# Nanobody substitutions at the interface with TonB

The target was the energy transducer TonB from Paracoccaceae.

Target sequence: MGSASTDAMSSVIELRAHMRPDGGVERVEMLSANGPSEAGNRTAYETARRAVMRCAQNGALPADKYEQWQQIDMTFDYNAMRLR

Starting nanobody, numbered sequentially rather than by an antibody scheme: QVQLVESGGGSVQAGGSLRLSCAASGNTGIIDAMGWFRQGPGKEREGVASINLDFGITYYTDSVKGRFTISQDNAKNTIYLQMNSLKPEDTAMYFCAGNVGFIIVLKHPAQVNYWGRGTQVTVSS

Folding the sequences together gives this model.
């Protein structure tokens, strides 16, 4: 699997996942990006958004504490991603 | 099964730095996320930072953002927590944690499948 564009490889993206009460992800918001180009930042964001949407949080987060995890802030650094 | 062993705790003056390490051994290929939790006197164990080992996506609790950095080495069996600008309220027992599910962020104790025994961090004013 190839990498994203060269500019995206330099991007660090701050994200906010908006969680459903069942532990699924409703949507992912980009809070900030620091890459060299807007297009590169958007590519890195889309990569991270897809990864977050695929990973289930089901069953592990306490439903009675939902207010504590209804929004989860994350950082995606493309260079920290596992290389094959 | 999986064993997690922390090291690097100790005492430091406020403003100082410490680096925690957590080495995983055993059947480590099943671990998808690792992180750090802490428990101060009279408080519940809380998530501090986590990293998804496949995607490199990191999470930090608000009180440590900008001061703490979680990382993994290339072997993926060890994570680190670089703690800078330490404050007395960071004083706690720090626990390495591992999850074997398909999760992005490890922030709540209920998500944890494997715990380390903990390493003490004490920050004096």
């Amino acid at each position: 699997m190839g990498s994203a564009s060269t500019d995206a490889m330099s991007s660090v993206i701050e994200l906010r996942a908006h969680m459903r009460p069942d532990g699924g992800v409703e949507r992912v918001e980009m809070l900030s990006a620091n890459g060299p180009s807007e297009a590169g930042n958007r590519t890195a964001y889309e990569t991270a958004r897809r990864a977050v949407m695929r990973c289930a949080q089901n069953g592990a987060l306490p439903a009675d504490k939902y207010e504590q995890w209804q929004q989860i802030d994350m950082t995606f650094d493309y260079n920290a991603m596992r290389l094959r | 099964q999986v064993q997690l062993v922390e090291s690097g705790g100790g005492s430091v003056q406020a403003g100082g730095s410490l680096r925690l390490s957590c080495a995983a051994s055993g059947n480590t290929g099943i671990i998808d996320a690792m992180g750090w939790f802490r428990q101060g006197p009279g408080k519940e164990r809380e998530g501090v930072a986590s990293i998804n080992l496949d995607f490199g996506i990191t999470y930090y609790t608000d009180s440590v953002k900008g001061r703490f950095t979680i990382s993994q080495d290339n072997a993926k069996n060890t994570i680190y927590l670089q703690m800078n600008s330490l404050k007395p309220e960071d004083t706690a027992m720090y626990f390495c944690a591992g999850n074997v599910g398909f999760i992005i962020v490890l922030k709540h104790p209920a998500q944890v499948n494997y715990w380390g025994r903990g390493t003490q961090v004490t920050v004096s004013s």

All structures and outcomes here were predicted by computer and judged at the binding interface, not measured.

## Trial 1

T58->Q changed a CDR2 residue that formed a backbone-to-backbone hydrogen bond with target T75. Predicted affinity increased, making this variant the incumbent, the best design so far. Glutamine kept the same bond, so the contacts left the gain unexplained.

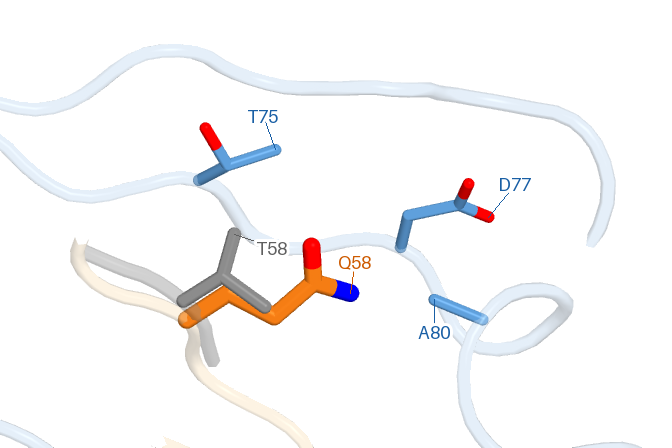
T58->Q near target T75, D77 and A80, with the old side chain gray, the new one orange and target residues blue. In every panel, a dashed line is a polar contact in that particular model; the description keeps to bonds found in a majority of the models.

## Trial 2

I51->L/I57->Y altered two CDR2 residues: I51 had no stable target contact, while I57 lay against target M74 and F76. The pair was expected to hurt badly, and no reliable complex emerged. Tyrosine may have been too bulky for that hydrophobic patch, though the leucine could also have disturbed the loop.

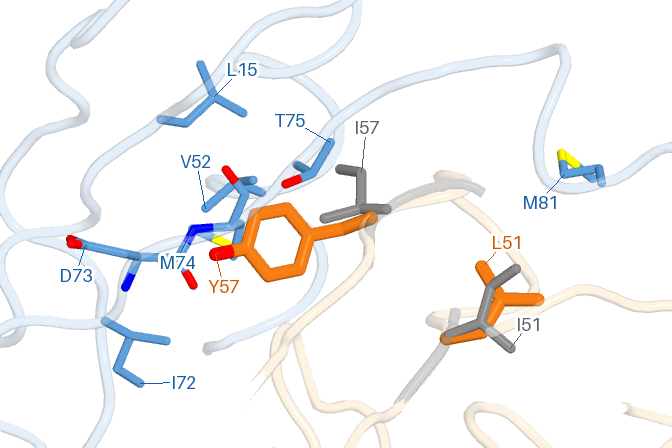
I51->L/I57->Y overlaid on the earlier pose, near target V52, M74 and T75.

## Trial 3

L53->T/I57->T put threonines in place of L53, which grazed target M81, and I57, the partner of target M74 and F76. Predicted affinity decreased sharply, and the binder's placement became uncertain. Small polar side chains probably covered this greasy surface poorly, but neither substitution was tested alone.

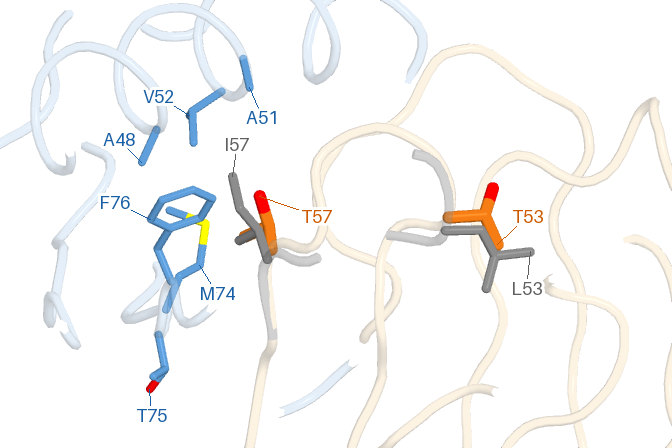
L53->T/I57->T overlaid on the earlier pose, near target V52, M74 and F76.

## Trial 4

D54->E lengthened an acidic CDR2 residue with no consistent target contact in the incumbent. Predicted affinity held about level, and the incumbent stayed. Glutamate only brushed target M81 and R82, apparently too lightly to matter.

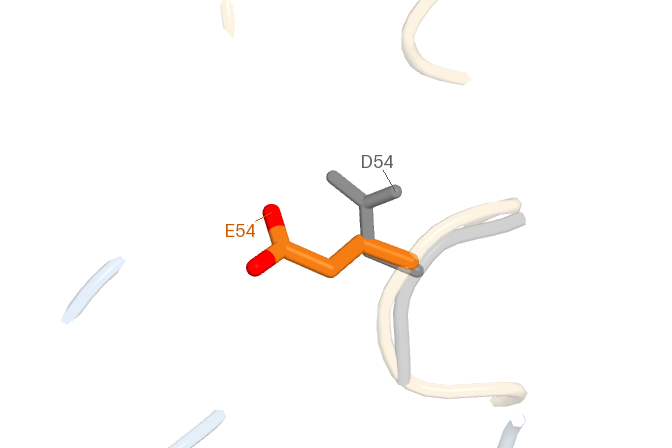
D54->E, with no target residue close enough to draw.

## Trial 5

Q111->M replaced a CDR3 glutamine resting on target loop residues A60 and L61. This substitution alone was expected to hurt severely, and it left no trustworthy binding pose. Methionine is similar in length but lacks the amide, which may have supported the shape of CDR3 or suited a partly exposed site.

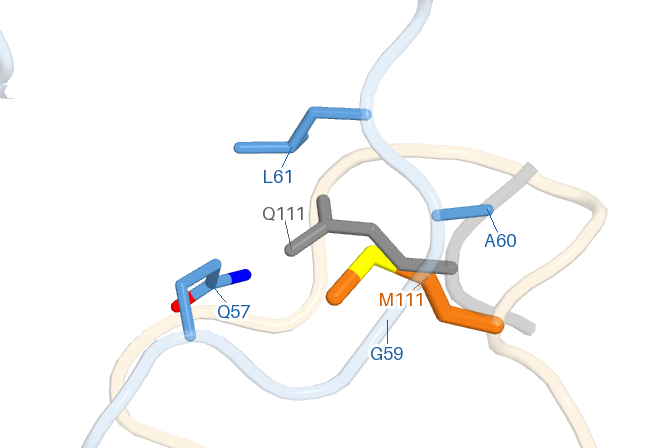
Q111->M near target Q57, A60 and L61.

## Trial 6

Q58->K/F102->D introduced charges at Q58, backbone-bonded to target T75, and at CDR3's F102, which leaned on target N58. Predicted affinity was essentially unchanged, so neither was kept.

K58 preserved the bond, as a backbone interaction would allow, while D102 just reached target C55. Binder I103 took up contact with target N58, and binder D54 gained a backbone bond to target R82 and contact with R84, possibly offsetting the lost ring.

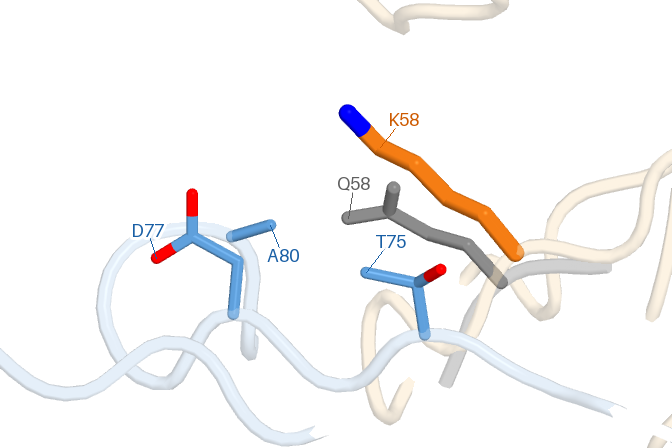
Q58->K near target T75, D77 and A80.

## Trial 7

L53->I/I57->V/F102->V changed the residues that skimmed target M81, covered M74 and F76, and met N58, respectively. Predicted affinity decreased.

I53 still skimmed target M81, V102 moved against C55, and V57 retained M74 but lost F76. Elsewhere, binder V105 gained a backbone hydrogen bond to target Q57, and binder K107 left target I72. The shorter side chain at 57 was a plausible cause, though not an isolated one.

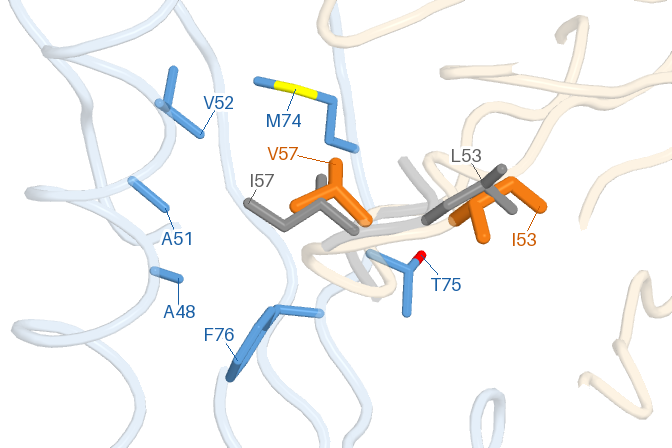
L53->I/I57->V near target V52, M74 and F76.

## Trial 8

G56->K/Y59->V/V105->I spanned CDR2 and CDR3. G56 had lightly touched target T75, D77 and M81, Y59 had grazed I72 and D73, and V105 had sat on I72 and M74. The result was a large drop in predicted affinity.

Yet contacts grew: K56 met target A80 and M81, V59 met I72 and M74, and I105 added M19. Binder E44 also formed a salt bridge with target K65, although binder K107 lost its hydrogen bond to the backbone of target Q68. The contacts did not account for so steep a fall.

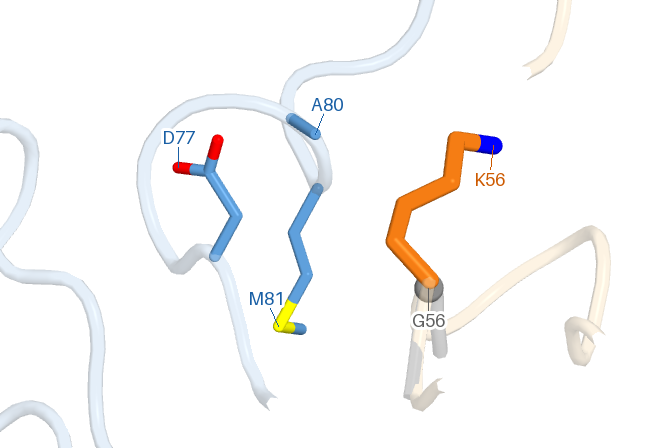
G56->K near target D77, A80 and M81.

## Trial 9

Y59->F removed the hydroxyl from a residue at the fringe of target I72 and D73. It was expected to make little difference and was not retained. Phenylalanine only grazed target D73, suggesting that the hydroxyl had contributed little.

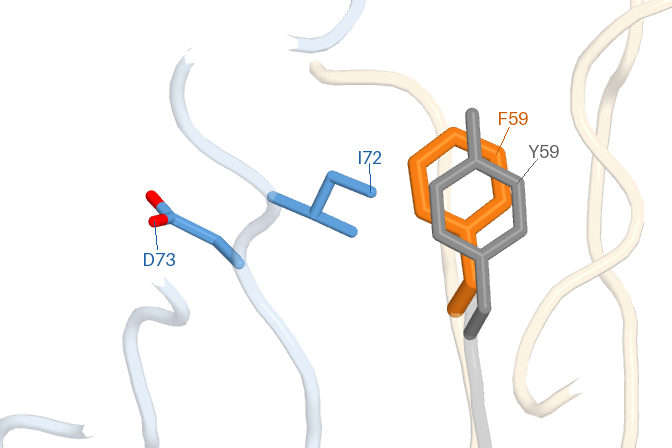
Y59->F near target I72 and D73.

## Trial 10

Y59->L/G101->R/F102->Y changed Y59, lightly touching target I72 and D73, along with G101 and F102, which respectively brushed and rested on target N58. Predicted affinity stayed about where it was, as did the incumbent.

L59 remained marginal and R101 found no lasting partner. Y102 lay against target R54 and C55 and hydrogen-bonded to the R54 backbone. Binder K107 gained target W69 but lost its bond to Q68, and binder V105 lost target I72, so gains and losses may have cancelled.

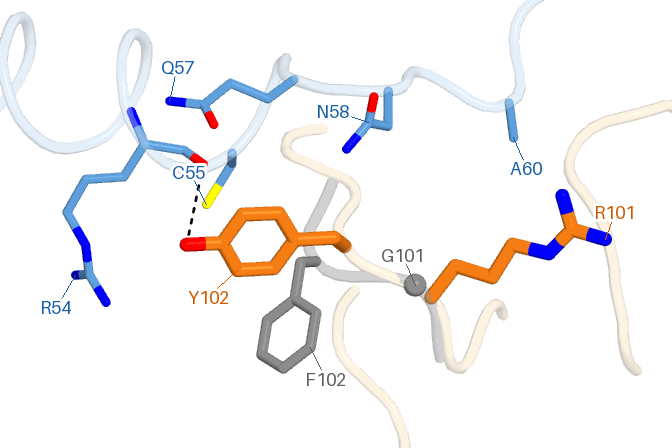
G101->R/F102->Y near target R54, C55 and N58.

## Trial 11

Y59->G/V105->P removed the ring beside target I72 and D73 and put proline where valine had covered I72 and M74. The combination was expected to hurt.

G59 barely reached target D73, and P105 kept both of valine's partners. However, binder F55 lost target C55, I104 lost V52, and K107 lost its bond to Q68, despite new contacts from binder D54 and F102. Proline's constrained backbone may have shifted the neighboring hydrophobic residues.

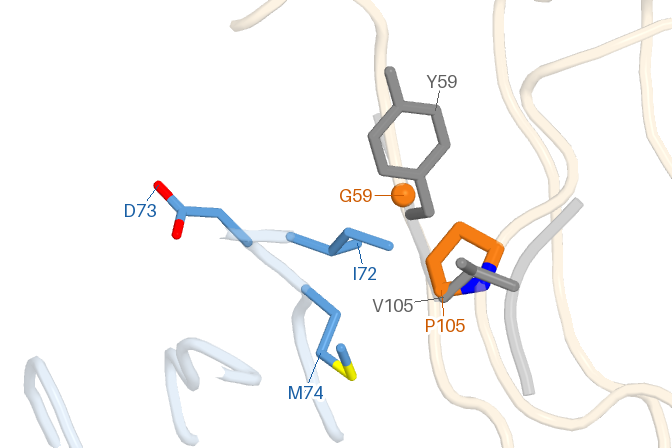
Y59->G/V105->P near target I72, D73 and M74.

## Trial 12

I103->G/H108->F changed two CDR3 residues that lay against target G59 and P62, respectively. Predicted affinity increased substantially, and this became the incumbent.

F108 nestled among target L61, P62, K65, Q68 and W69, while G103 only brushed Q57. Binder I57 lost target F76, and K107 lost I72 and its bond to Q68. A nonpolar ring probably suited the leucine, proline and tryptophan better than histidine had, but glycine's flexibility could have shared the credit.

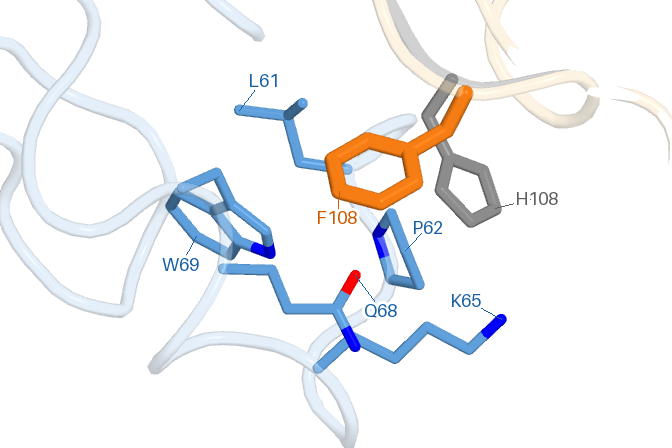
H108->F among target L61, P62, K65, Q68 and W69.

## Trial 13

V105->P was tried alone, again replacing the valine on target I72 and M74. Predicted affinity fell.

Proline held those contacts, but once more binder F55 lost target C55 and I104 lost V52. A salt bridge from binder D54 to target R84 and contacts from I57 to target F76 and I104 to target M19 did not compensate. The repeated losses suggested that proline, with these neighbors, disturbed packing on the target helix.

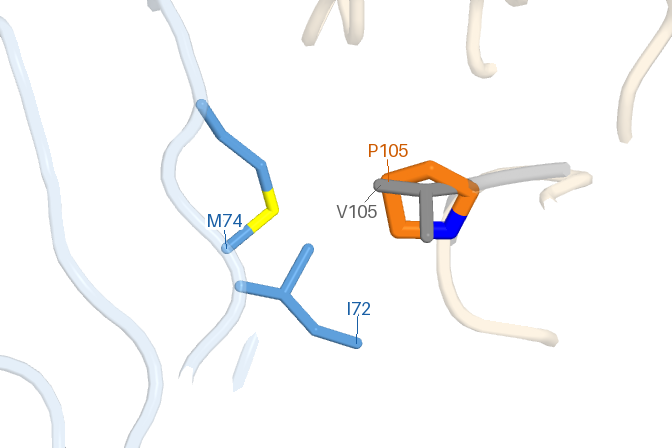
V105->P near target I72 and M74.

## Trial 14

D32->K/G56->A/F102->S touched all three CDRs. D32 had no regular target contact, G56 grazed target T75, A80 and M81, and F102 now only skimmed the target loop from C55 to N58. The set was expected to help and was carried forward as the incumbent.

A56 settled against target M81, K32 still had no steady partner, and S102 remained peripheral. Alanine's methyl on a hydrophobic methionine offered the most visible explanation, although the individual effects were not separated.

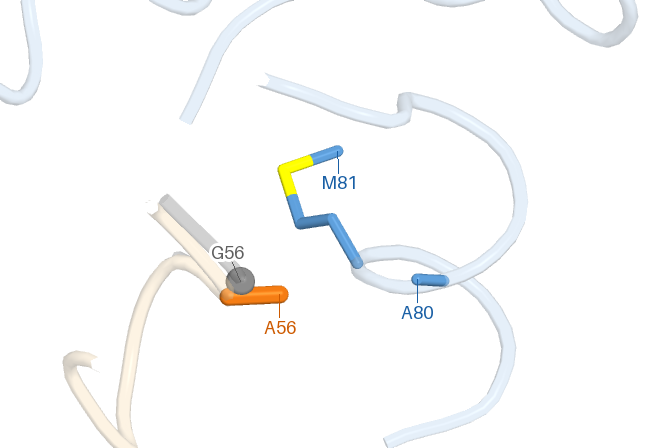
G56->A near target A80 and M81.

## Trial 15

V105->K/F108->M/A110->G replaced the valine on target I72 and M74, the ring in the pocket around L61 and W69, and an alanine brushing A60. Predicted affinity plunged, with no dependable pose. Putting a charge on a hydrophobic strand surface and removing the ring were both likely costs, and glycine may have loosened the loop.

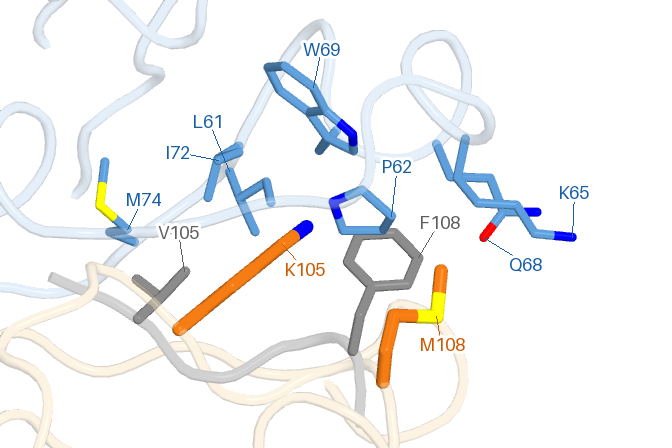
V105->K/F108->M near target L61, P62, W69, I72 and M74.

## Trial 16

D54->E/L106->I made conservative changes at two residues without persistent target contacts. Predicted affinity hardly moved, and the incumbent stood. E54 made a backbone hydrogen bond with target R84, evidently to little effect, while I106 still had no stable partner.

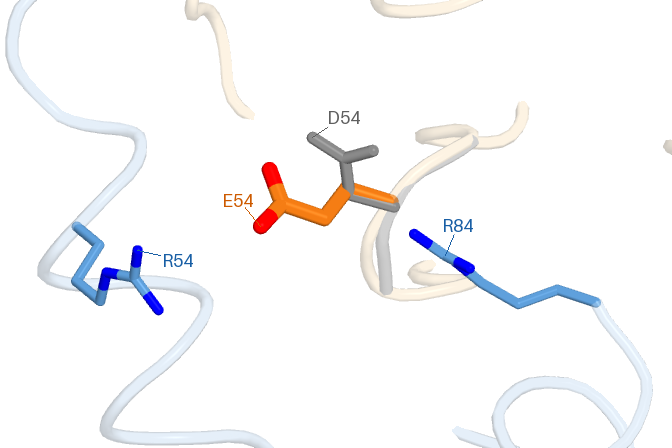
D54->E near target R54 and R84.

## Trial 17

V105->P/K107->I changed the valine on target I72 and M74 and a lysine that by now only grazed Q68. The pair was expected neither to help nor to hurt, and was not adopted.

P105 kept valine's contacts and I107 added packing on target I72. Binder I57 reached target A51 and V52, and binder Q72 met target R84. The extra hydrophobic contact may have offset proline's earlier cost, though the incumbent had also changed since then.

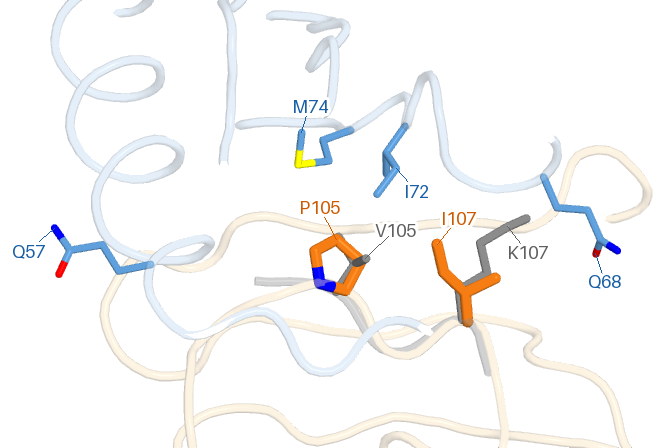
V105->P/K107->I near target Q68, I72 and M74.

## The best design and what TonB wants

The best design came from trial 14 and carried D32->K/G56->A/T58->Q/F102->S/I103->G/H108->F. It had a confidently modelled interface and much higher predicted affinity than the start.

Final sequence: QVQLVESGGGSVQAGGSLRLSCAASGNTGIIKAMGWFRQGPGKEREGVASINLDFAIQYYTDSVKGRFTISQDNAKNTIYLQMNSLKPEDTAMYFCAGNVGSGIVLKFPAQVNYWGRGTQVTVSS

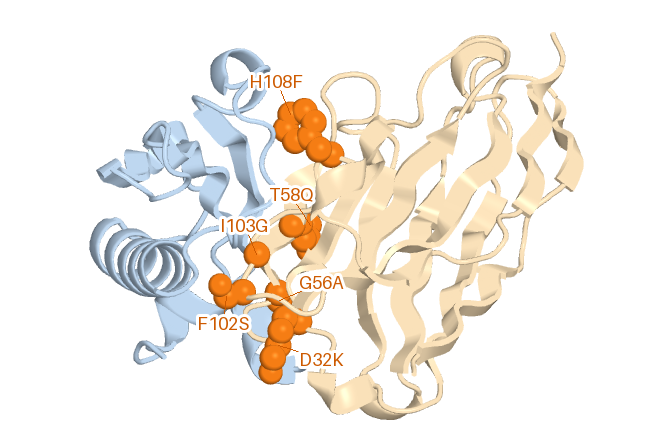
The final complex, with the target pale blue, the binder pale orange and side chains that differ from the start as orange spheres.

The predictions favored hydrophobic coverage from both CDR2 and CDR3. In CDR2, that meant F55 on target A51 and C55, a small alanine at 56 against M81, and I57 on M74 and F76. Position 58 paired its backbone with target T75, with glutamine preferred over threonine.

In CDR3, they favored I104 on target V52 and C55, V105 on I72 and M74, and aromatic F108 in the pocket around L61, P62 and W69, alongside glycine at 103. Glutamine at 111, against target L61, was worth preserving. Binder positions 54, 59 and 102 appeared more tolerant.

The predictions argued against methionine at 111 and, unless accompanied by I107, proline at 105. Replacing I57, or putting lysine at 56 or 105, also fared poorly, though only combinations were tested. Added contacts alone did not ensure higher predicted affinity.